# Shaping a minibinder against a bacterial MazF family protein

The starting design was a 94-residue minibinder modelled against a bacterial MazF family transcriptional regulator.

Starting binder: GLKRFDFNLADGTPVSIVARVRRERRKDKKTGKDYYVYSAQTERGGPLLISEAVEDDDELEAVRKDARKLAALEPDDVVSIIENLLLLLFLDDS

Target: MRRGEVYRTRERVSERGGKPGFYVVVSRTFVAEHEDVSTVVCAPVYGEVLGLTTEVVLGPEDGLPRTSAIRCDFLTLMFKTKLTHFVSTLSATKLAQLNRALAHALELPLGPGSIAPFR

Modelled complex:
Amino acid sequence: MRRGEVYRTRERVSERGGKPGFYVVVSRTFVAEHEDVSTVVCAPVYGEVLGLTTEVVLGPEDGLPRTSAIRCDFLTLMFKTKLTHFVSTLSATKLAQLNRALAHALELPLGPGSIAPFR
Amino acid sequence: GLKRFDFNLADGTPVSIVARVRRERRKDKKTGKDYYVYSAQTERGGPLLISEAVEDDDELEAVRKDARKLAALEPDDVVSIIENLLLLLFLDDS
């Protein structure tokens, strides 16, 4: 499990209702890979695109069945064991969009020093 | 409660986040079990909802153990700030 990977859950999350959802790993890779850490921060992927600065638009090129949006204003702490099916890895372009959307959601400045390169 | 989180990015840029932190007990309508939802919301009123249904003491202790391990790490980018915000939610729930 690495940052920028897209997963699908088989089981519905109780707060989301309905069908299995798609999630993007937001946590740093060393956290996501750590054997002694049971949780990871994710951003959910929704089928509706609202046009928010806190969204990242995904589609079939990202392994999704249709046009969808990562919601960085709705970050969720997940148990790693609930992320059961790997789907894809975000391109460098989509990962850069994710970093900007996260900064918007946290109301952070977007200068060169506000987002360090991901390791 | 209203909490302030101050960090420095790896390049020394200071960052401040103010968020309202809450813990809510809820009941699953299908199972009748109680669970907890932890959340933070920014002062602008936009939801920065950081939640997972925490259904028992074992799950809560697992999250707290993760939080303690991660609290020893310095923030170095936007993502590590998000991780630290989650730690403060679970370690400061008195």
């Amino acid at each position: 499990m690495r940052r920028g990977e897209v997963y699908r859950t088989r089981e519905r999350v109780s707060e989301r209702g309905g069908k299995p959802g798609f999630y993007v790993v937001v946590s740093r890779t060393f956290v996501a890979e750590h054997e002694d850490v049971s949780t990871v921060v994710c951003a959910p992927v929704y089928g509706e695109v609202l046009g928010l600065t806190t969204e990242v638009v995904l589609g079939p090129e990202d392994g999704l069945p249709r046009t969808s949006a990562i919601r960085c204003d709705f970050l969720t702490l997940m148990f790693k064991t609930k992320l059961t099916h790997f789907v894809s890895t975000l391109s460098a372009t989509k990962l850069a969009q994710l970093n900007r959307a996260l900064a918007h959601a946290l109301e952070l400045p977007l200068g060169p020093g506000s987002i360090a390169p991901f390791r | 409660g209203l909490k302030r989180f101050d960090f420095n990015l790896a390049d020394g840029t200071p960052v401040s986040i103010v968020a309202r932190v809450r813990r809510e007990r809820r009941k699953d309508k299908k199972t009748g079990k109680d669970y907890y939802v932890y959340s933070a919301q920014t002062e602008r009123g936009g939801p920065l909802l950081i939640s997972e249904a925490v259904e028992d003491d074992d799950e809560l202790e697992a999250v707290r153990k993760d939080a303690r391990k991660l609290a020893a790490l310095e923030p170095d980018d936007v993502v590590s700030i998000i991780e630290n915000l989650l730690l403060l939610l679970f370690l400061d729930d008195s």

All structures and outcomes here were computed, and binding was never measured.

The binder's fourth strand made a backbone hydrogen bond with target Leu75. On its first helix, Asp66 hydrogen-bonded to target Ser38 and Thr39. Its second helix laid nonpolar side chains against target Val41, Leu75, Leu77 and Leu106, while its Glu83 formed a salt bridge with target Arg28.

Each candidate carried edits to the best binder so far, called the baseline, and was compared with it.

## The binder's loops and their surroundings

The first candidate changed aspartate 11 to leucine and aspartate 77 to glycine. Both sat in loops, the former grazing target Gly113, the latter target Arg28 and Ala116. It ranked about level, so the baseline stayed. Leu11 found no steady partner and Gly77 only brushed target Pro117, suggesting that neither position contributed much.

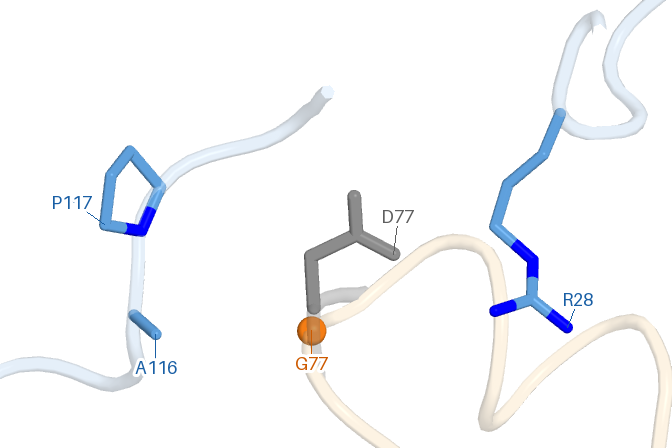
Aspartate 77 (gray) to glycine (orange), with target Arg28, Ala116 and Pro117 in blue. These views use one predicted model apiece and draw its polar contacts as dashes; the description keeps to bonds found in a majority of the models.

Next, aspartate 11 to phenylalanine came with leucine 49 to valine, at a fourth-strand position lightly touching target Leu75. The ranking hardly moved, and neither edit was kept. The ring made no lasting contact, and valine preserved the light touch.

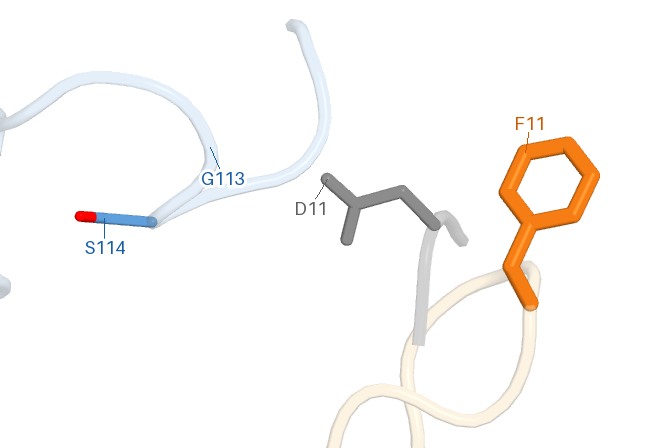
Aspartate 11 to phenylalanine, near target Gly113 and Ser114.

Aspartate 11 to threonine was paired with valine 79 to proline, where the second-helix valine lay against target Val26, Ser27 and Arg28. This candidate roughly tied and was set aside. Thr11 met target Gly113 and Pro79 met target Arg3 and Arg28, apparently an even trade.

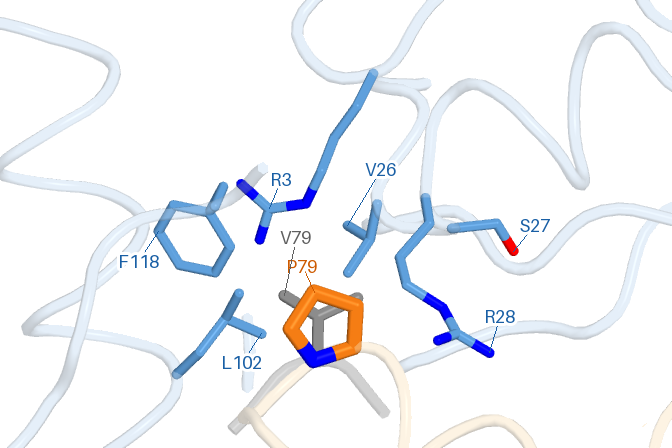
Valine 79 to proline, with target Arg3, Val26, Ser27 and Arg28.

## The second helix and the target's strands

Proline 47 to serine altered a loop residue skimming target Asp73, while leucine 87 to tyrosine altered a second-helix residue without a steady partner. The candidate ranked far higher and became the baseline. Ser47 rested on target Asp73 and hydrogen-bonded to the backbone of target Ala105. Tyr87 packed against target Thr39 and Leu77 and hydrogen-bonded to the threonine's side chain and backbone. A ring tipped with a hydroxyl plausibly suited this partly polar patch, though either edit could have driven the gain.

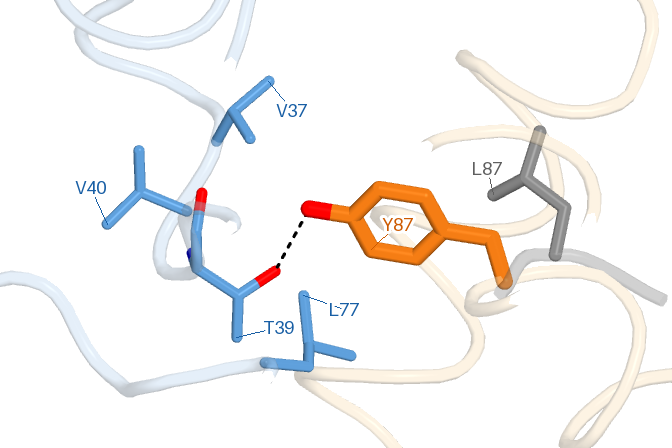
Leucine 87 to tyrosine, with target Thr39 and Leu77.

On the same helix came serine 80 to tryptophan and leucine 86 to tyrosine. The serine had touched target Arg28, and the leucine target Val41 and Leu77. The pair was expected to hurt and was dropped. Trp80 stayed on target Arg28, Tyr86 exchanged target Leu77 for Leu75, and binder Ser47 lost its hydrogen bond. The rings may have crowded the interface.

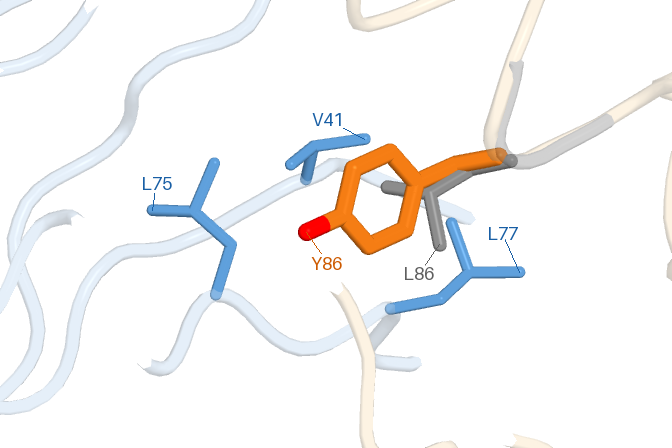
Leucine 86 to tyrosine, among target Val41, Leu75 and Leu77.

Leucine 86 to valine was then combined with serine 51 to phenylalanine, at a fourth-strand position just reaching target Leu77. This was a better predicted binder, and both edits were carried forward. Phe51 settled against target Leu77, while Val86 kept both of the leucine's partners. Together they may have fitted this nonpolar surface more closely.

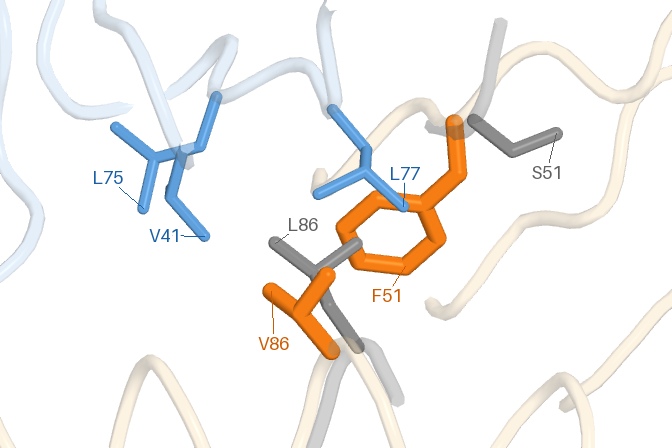
Leucine 86 to valine and serine 51 to phenylalanine, with target Val41, Leu75 and Leu77.

## The first helix and the target's Asp36 loop

Lysine 69 to tyrosine replaced a first-helix residue hydrogen-bonded to the backbone of target Asp36, and isoleucine 81 to tryptophan replaced a second-helix residue with no steady contact. The candidate ranked lower and was discarded. Tyr69 hydrogen-bonded to target His34 and touched target Val37, but binder Val78 and Ile82 lost nonpolar contacts, perhaps because tryptophan disturbed their helix.

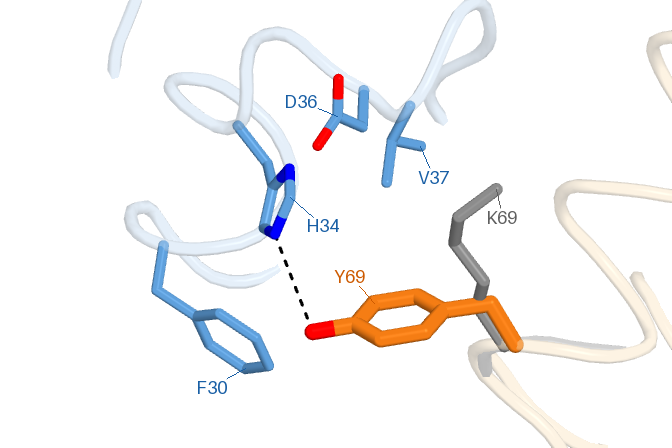
Lysine 69 to tyrosine, with target His34, Asp36 and Val37.

Lysine 69 to isoleucine accompanied phenylalanine 51 to glutamine, at the ring resting on target Leu77. Predicted binding was essentially unchanged, and the baseline stood. Ile69 leaned on target Asp36 and Val37. Gln51 touched target Phe74 and bonded through its backbone to target Leu75 and Thr76, possibly offsetting the missing ring.

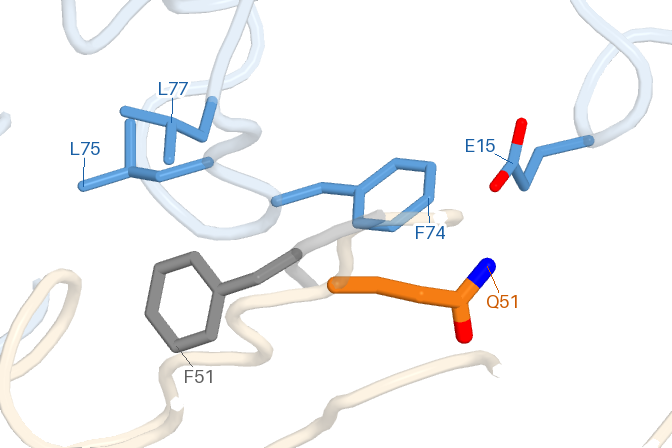
Phenylalanine 51 to glutamine, with target Phe74, Leu75 and Leu77.

## Around the target's C-terminal region

Leucine 49 to proline came with valine 78 to proline. The leucine had contacted target Leu75, and the second-helix valine target Leu102, Ala103, Leu108 and Ser114. The result was a poorer predicted binder and was not kept. Pro49 only grazed target Asp73 and Leu75, and Pro78 held just target Leu108. Proline constrains the backbone and lacks an amide hydrogen, which could have mattered at either site.

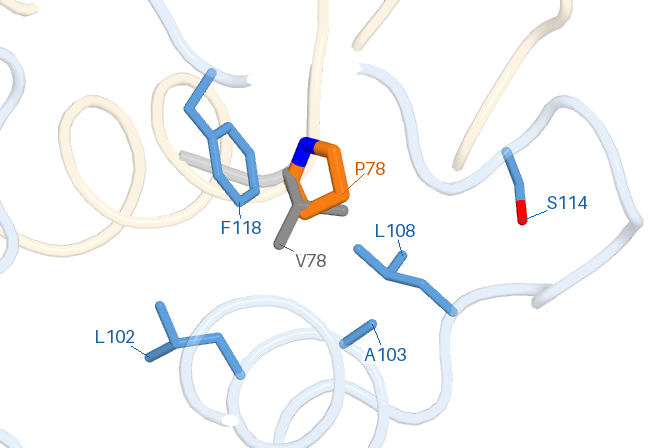
Valine 78 to proline, with target Leu102, Ala103, Leu108 and Ser114.

Arginine 44 to histidine changed a third-strand residue salt-bridged to target Glu107, while tyrosine 87 to tryptophan changed the partner of target Thr39 and Leu77. The pair ranked lower and was rejected. His44 touched the glutamate without a salt bridge, and Trp87 lay against target Val31 instead. Losing the tyrosine's hydrogen bonds was a plausible cost.

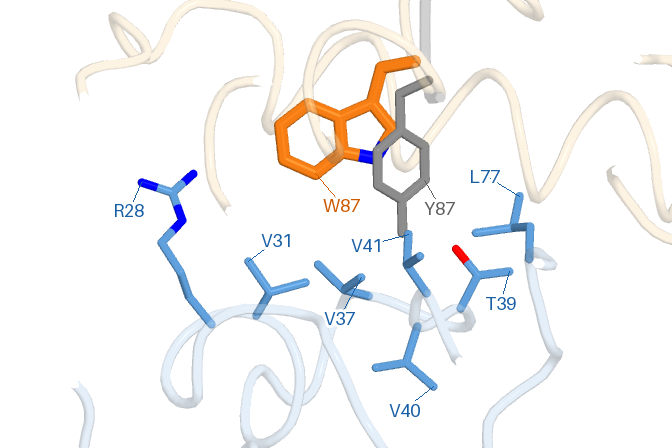
Tyrosine 87 to tryptophan, with target Val31, Thr39 and Leu77.

Arginine 44 to glutamate was joined by valine 15 to alanine, at a second-strand contact with target Leu108. These edits were expected to hurt, so neither stayed. Glu44 scarcely reached target Glu107, and both Ala15 and binder Val78 lost target Leu108. Like-charge repulsion, reduced nonpolar contact or both may have been responsible.

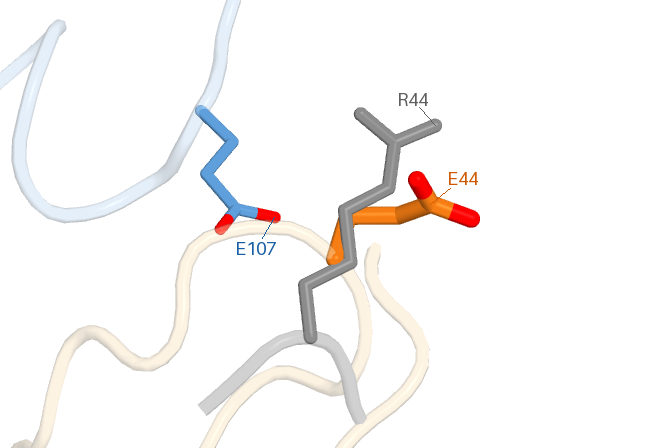
Arginine 44 to glutamate, beside target Glu107.

## The fourth strand and the surrounding contacts

The next edits were isoleucine 50 to methionine and aspartate 77 to methionine. The isoleucine had touched target Phe74 and paired with the backbone of target Leu75, while the aspartate lay against target Pro117. This candidate ranked lower and was dropped. The binder shifted: Met50 added a backbone bond to target Leu77, Met77 had no steady partner, and binder Val78 left target Leu102, Ala103 and Leu108. Extra strand pairing apparently failed to repay the lost packing.

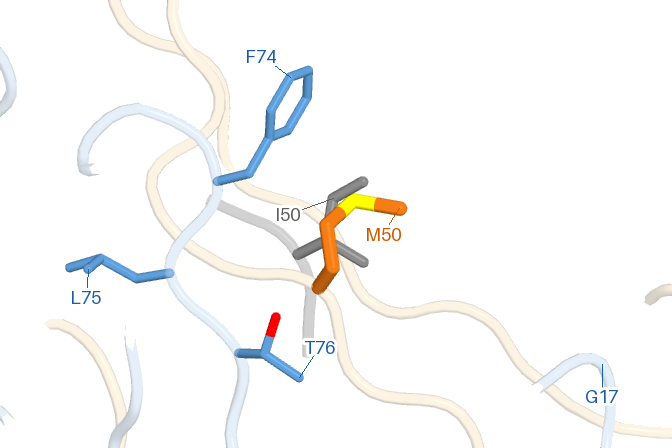
Isoleucine 50 to methionine, with target Phe74, Leu75 and Thr76.

Aspartate 77 to threonine came with tyrosine 35 to arginine, at a third-strand contact with target Arg16. The ranking held steady, as did the baseline. Neither new residue kept a stable contact, suggesting that those with target Pro117 and Arg16 were dispensable.

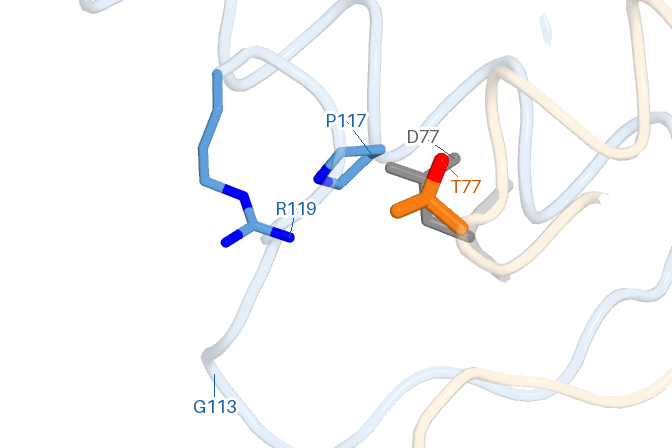
Aspartate 77 to threonine, near target Gly113, Pro117 and Arg119.

Glutamate 52 to alanine and leucine 70 to isoleucine followed. The fourth-strand glutamate had skimmed target Arg16, Gly17 and Leu77, and the first-helix leucine had rested on target Val31. The pair was expected to help and entered the baseline. Ala52 brushed target Thr76 and Leu77, and Ile70 kept the leucine's partner. Binder Leu48, Phe51 and Val63 gained contacts with target Asp73, Phe74 and Leu77, respectively, although binder Arg44 lost its salt bridge. A small, uncharged residue may have let the strand settle closer, but its effect was not isolated.

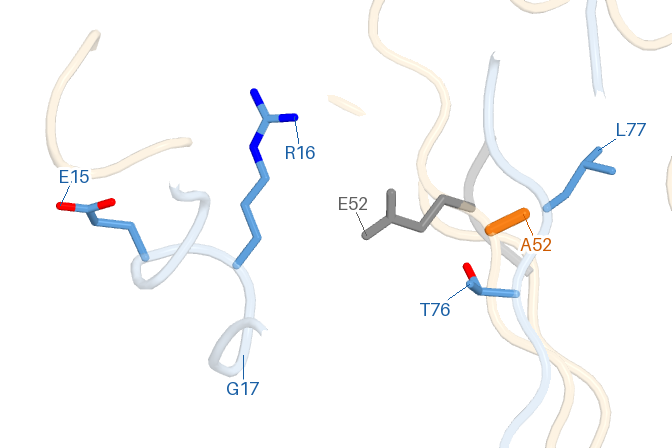
Glutamate 52 to alanine, with target Arg16, Gly17, Thr76 and Leu77.

Isoleucine 50 to valine, at what was now a faint contact with target Leu75, accompanied aspartate 66 to valine. The aspartate had touched target Val37 and hydrogen-bonded to target Ser38 and Thr39. A poorer predicted binder resulted, and the baseline remained. Val50 kept the faint contact, and Val66 touched only target Val37. Valine's side chain cannot accept hydrogen bonds, making position 66 the likelier cause.

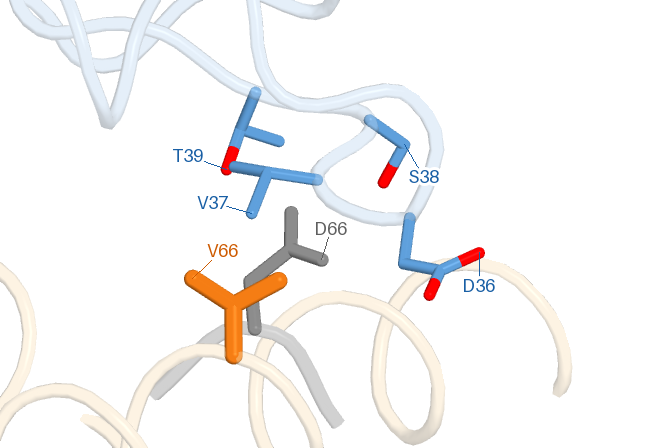
Aspartate 66 to valine, with target Val37, Ser38 and Thr39.

Serine 47 to arginine was paired with leucine 49 to isoleucine. The serine's backbone bonded to target Ala105, and the leucine's to target Asp73 and Leu75, with packing against target Phe74. The candidate ranked about the same and was not adopted. All these contacts survived, probably because they relied mostly on the backbone.

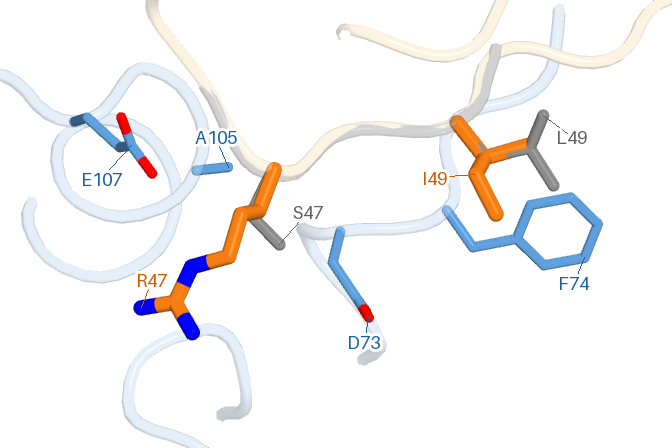
Leucine 49 to isoleucine and serine 47 to arginine, with target Asp73, Phe74 and Ala105.

Leucine 49 to isoleucine returned alongside valine 78 to proline, where the valine now touched target Leu102, Ala103 and Phe118. This combination ranked lower and was discarded. Ile49 preserved the strand pairing, but Pro78 touched target Ala103 and Leu108, and binder Val79 left target Ser27 and Arg28. Because isoleucine had just been tolerated, proline was the more probable cause.

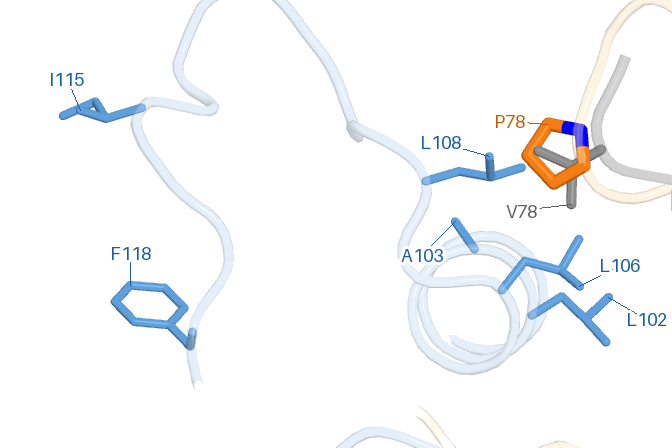
Valine 78 to proline, with target Leu102, Ala103, Leu108 and Phe118.

## The interface as a whole

The best design ranked far higher than the start and had a confidently predicted interface. It carried proline 47 to serine, serine 51 to phenylalanine, glutamate 52 to alanine, leucine 70 to isoleucine, leucine 86 to valine and leucine 87 to tyrosine.

Final binder: GLKRFDFNLADGTPVSIVARVRRERRKDKKTGKDYYVYSAQTERGGSLLIFAAVEDDDELEAVRKDARKIAALEPDDVVSIIENLVYLLFLDDS

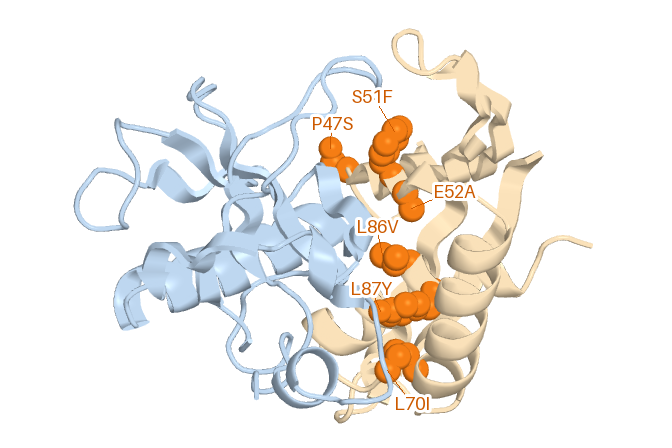
The final complex, with the target pale blue, the binder pale orange and side chains changed from the start as orange spheres.

Because edits came in pairs, preferences at single positions remained inferences. The predictions favored a binder strand whose backbone at 49 and 51 paired with target Asp73, Leu75 and Leu77, with a small residue at 52. They favored hydrogen-bonding side chains, binder Asp66 and Tyr87, around target Ser38 and Thr39. Compact nonpolar residues suited binder position 86, against target Val41 and Leu77, and position 78, against target Leu102 and Ala103.

Binder positions 11, 35 and 77 appeared to offer little. The predictions favored keeping isoleucine at 50 and arginine at 44, and avoiding proline at 78, bulky rings at 80, 81 and 86, and edits that removed the hydrogen bonds at 66 or 87.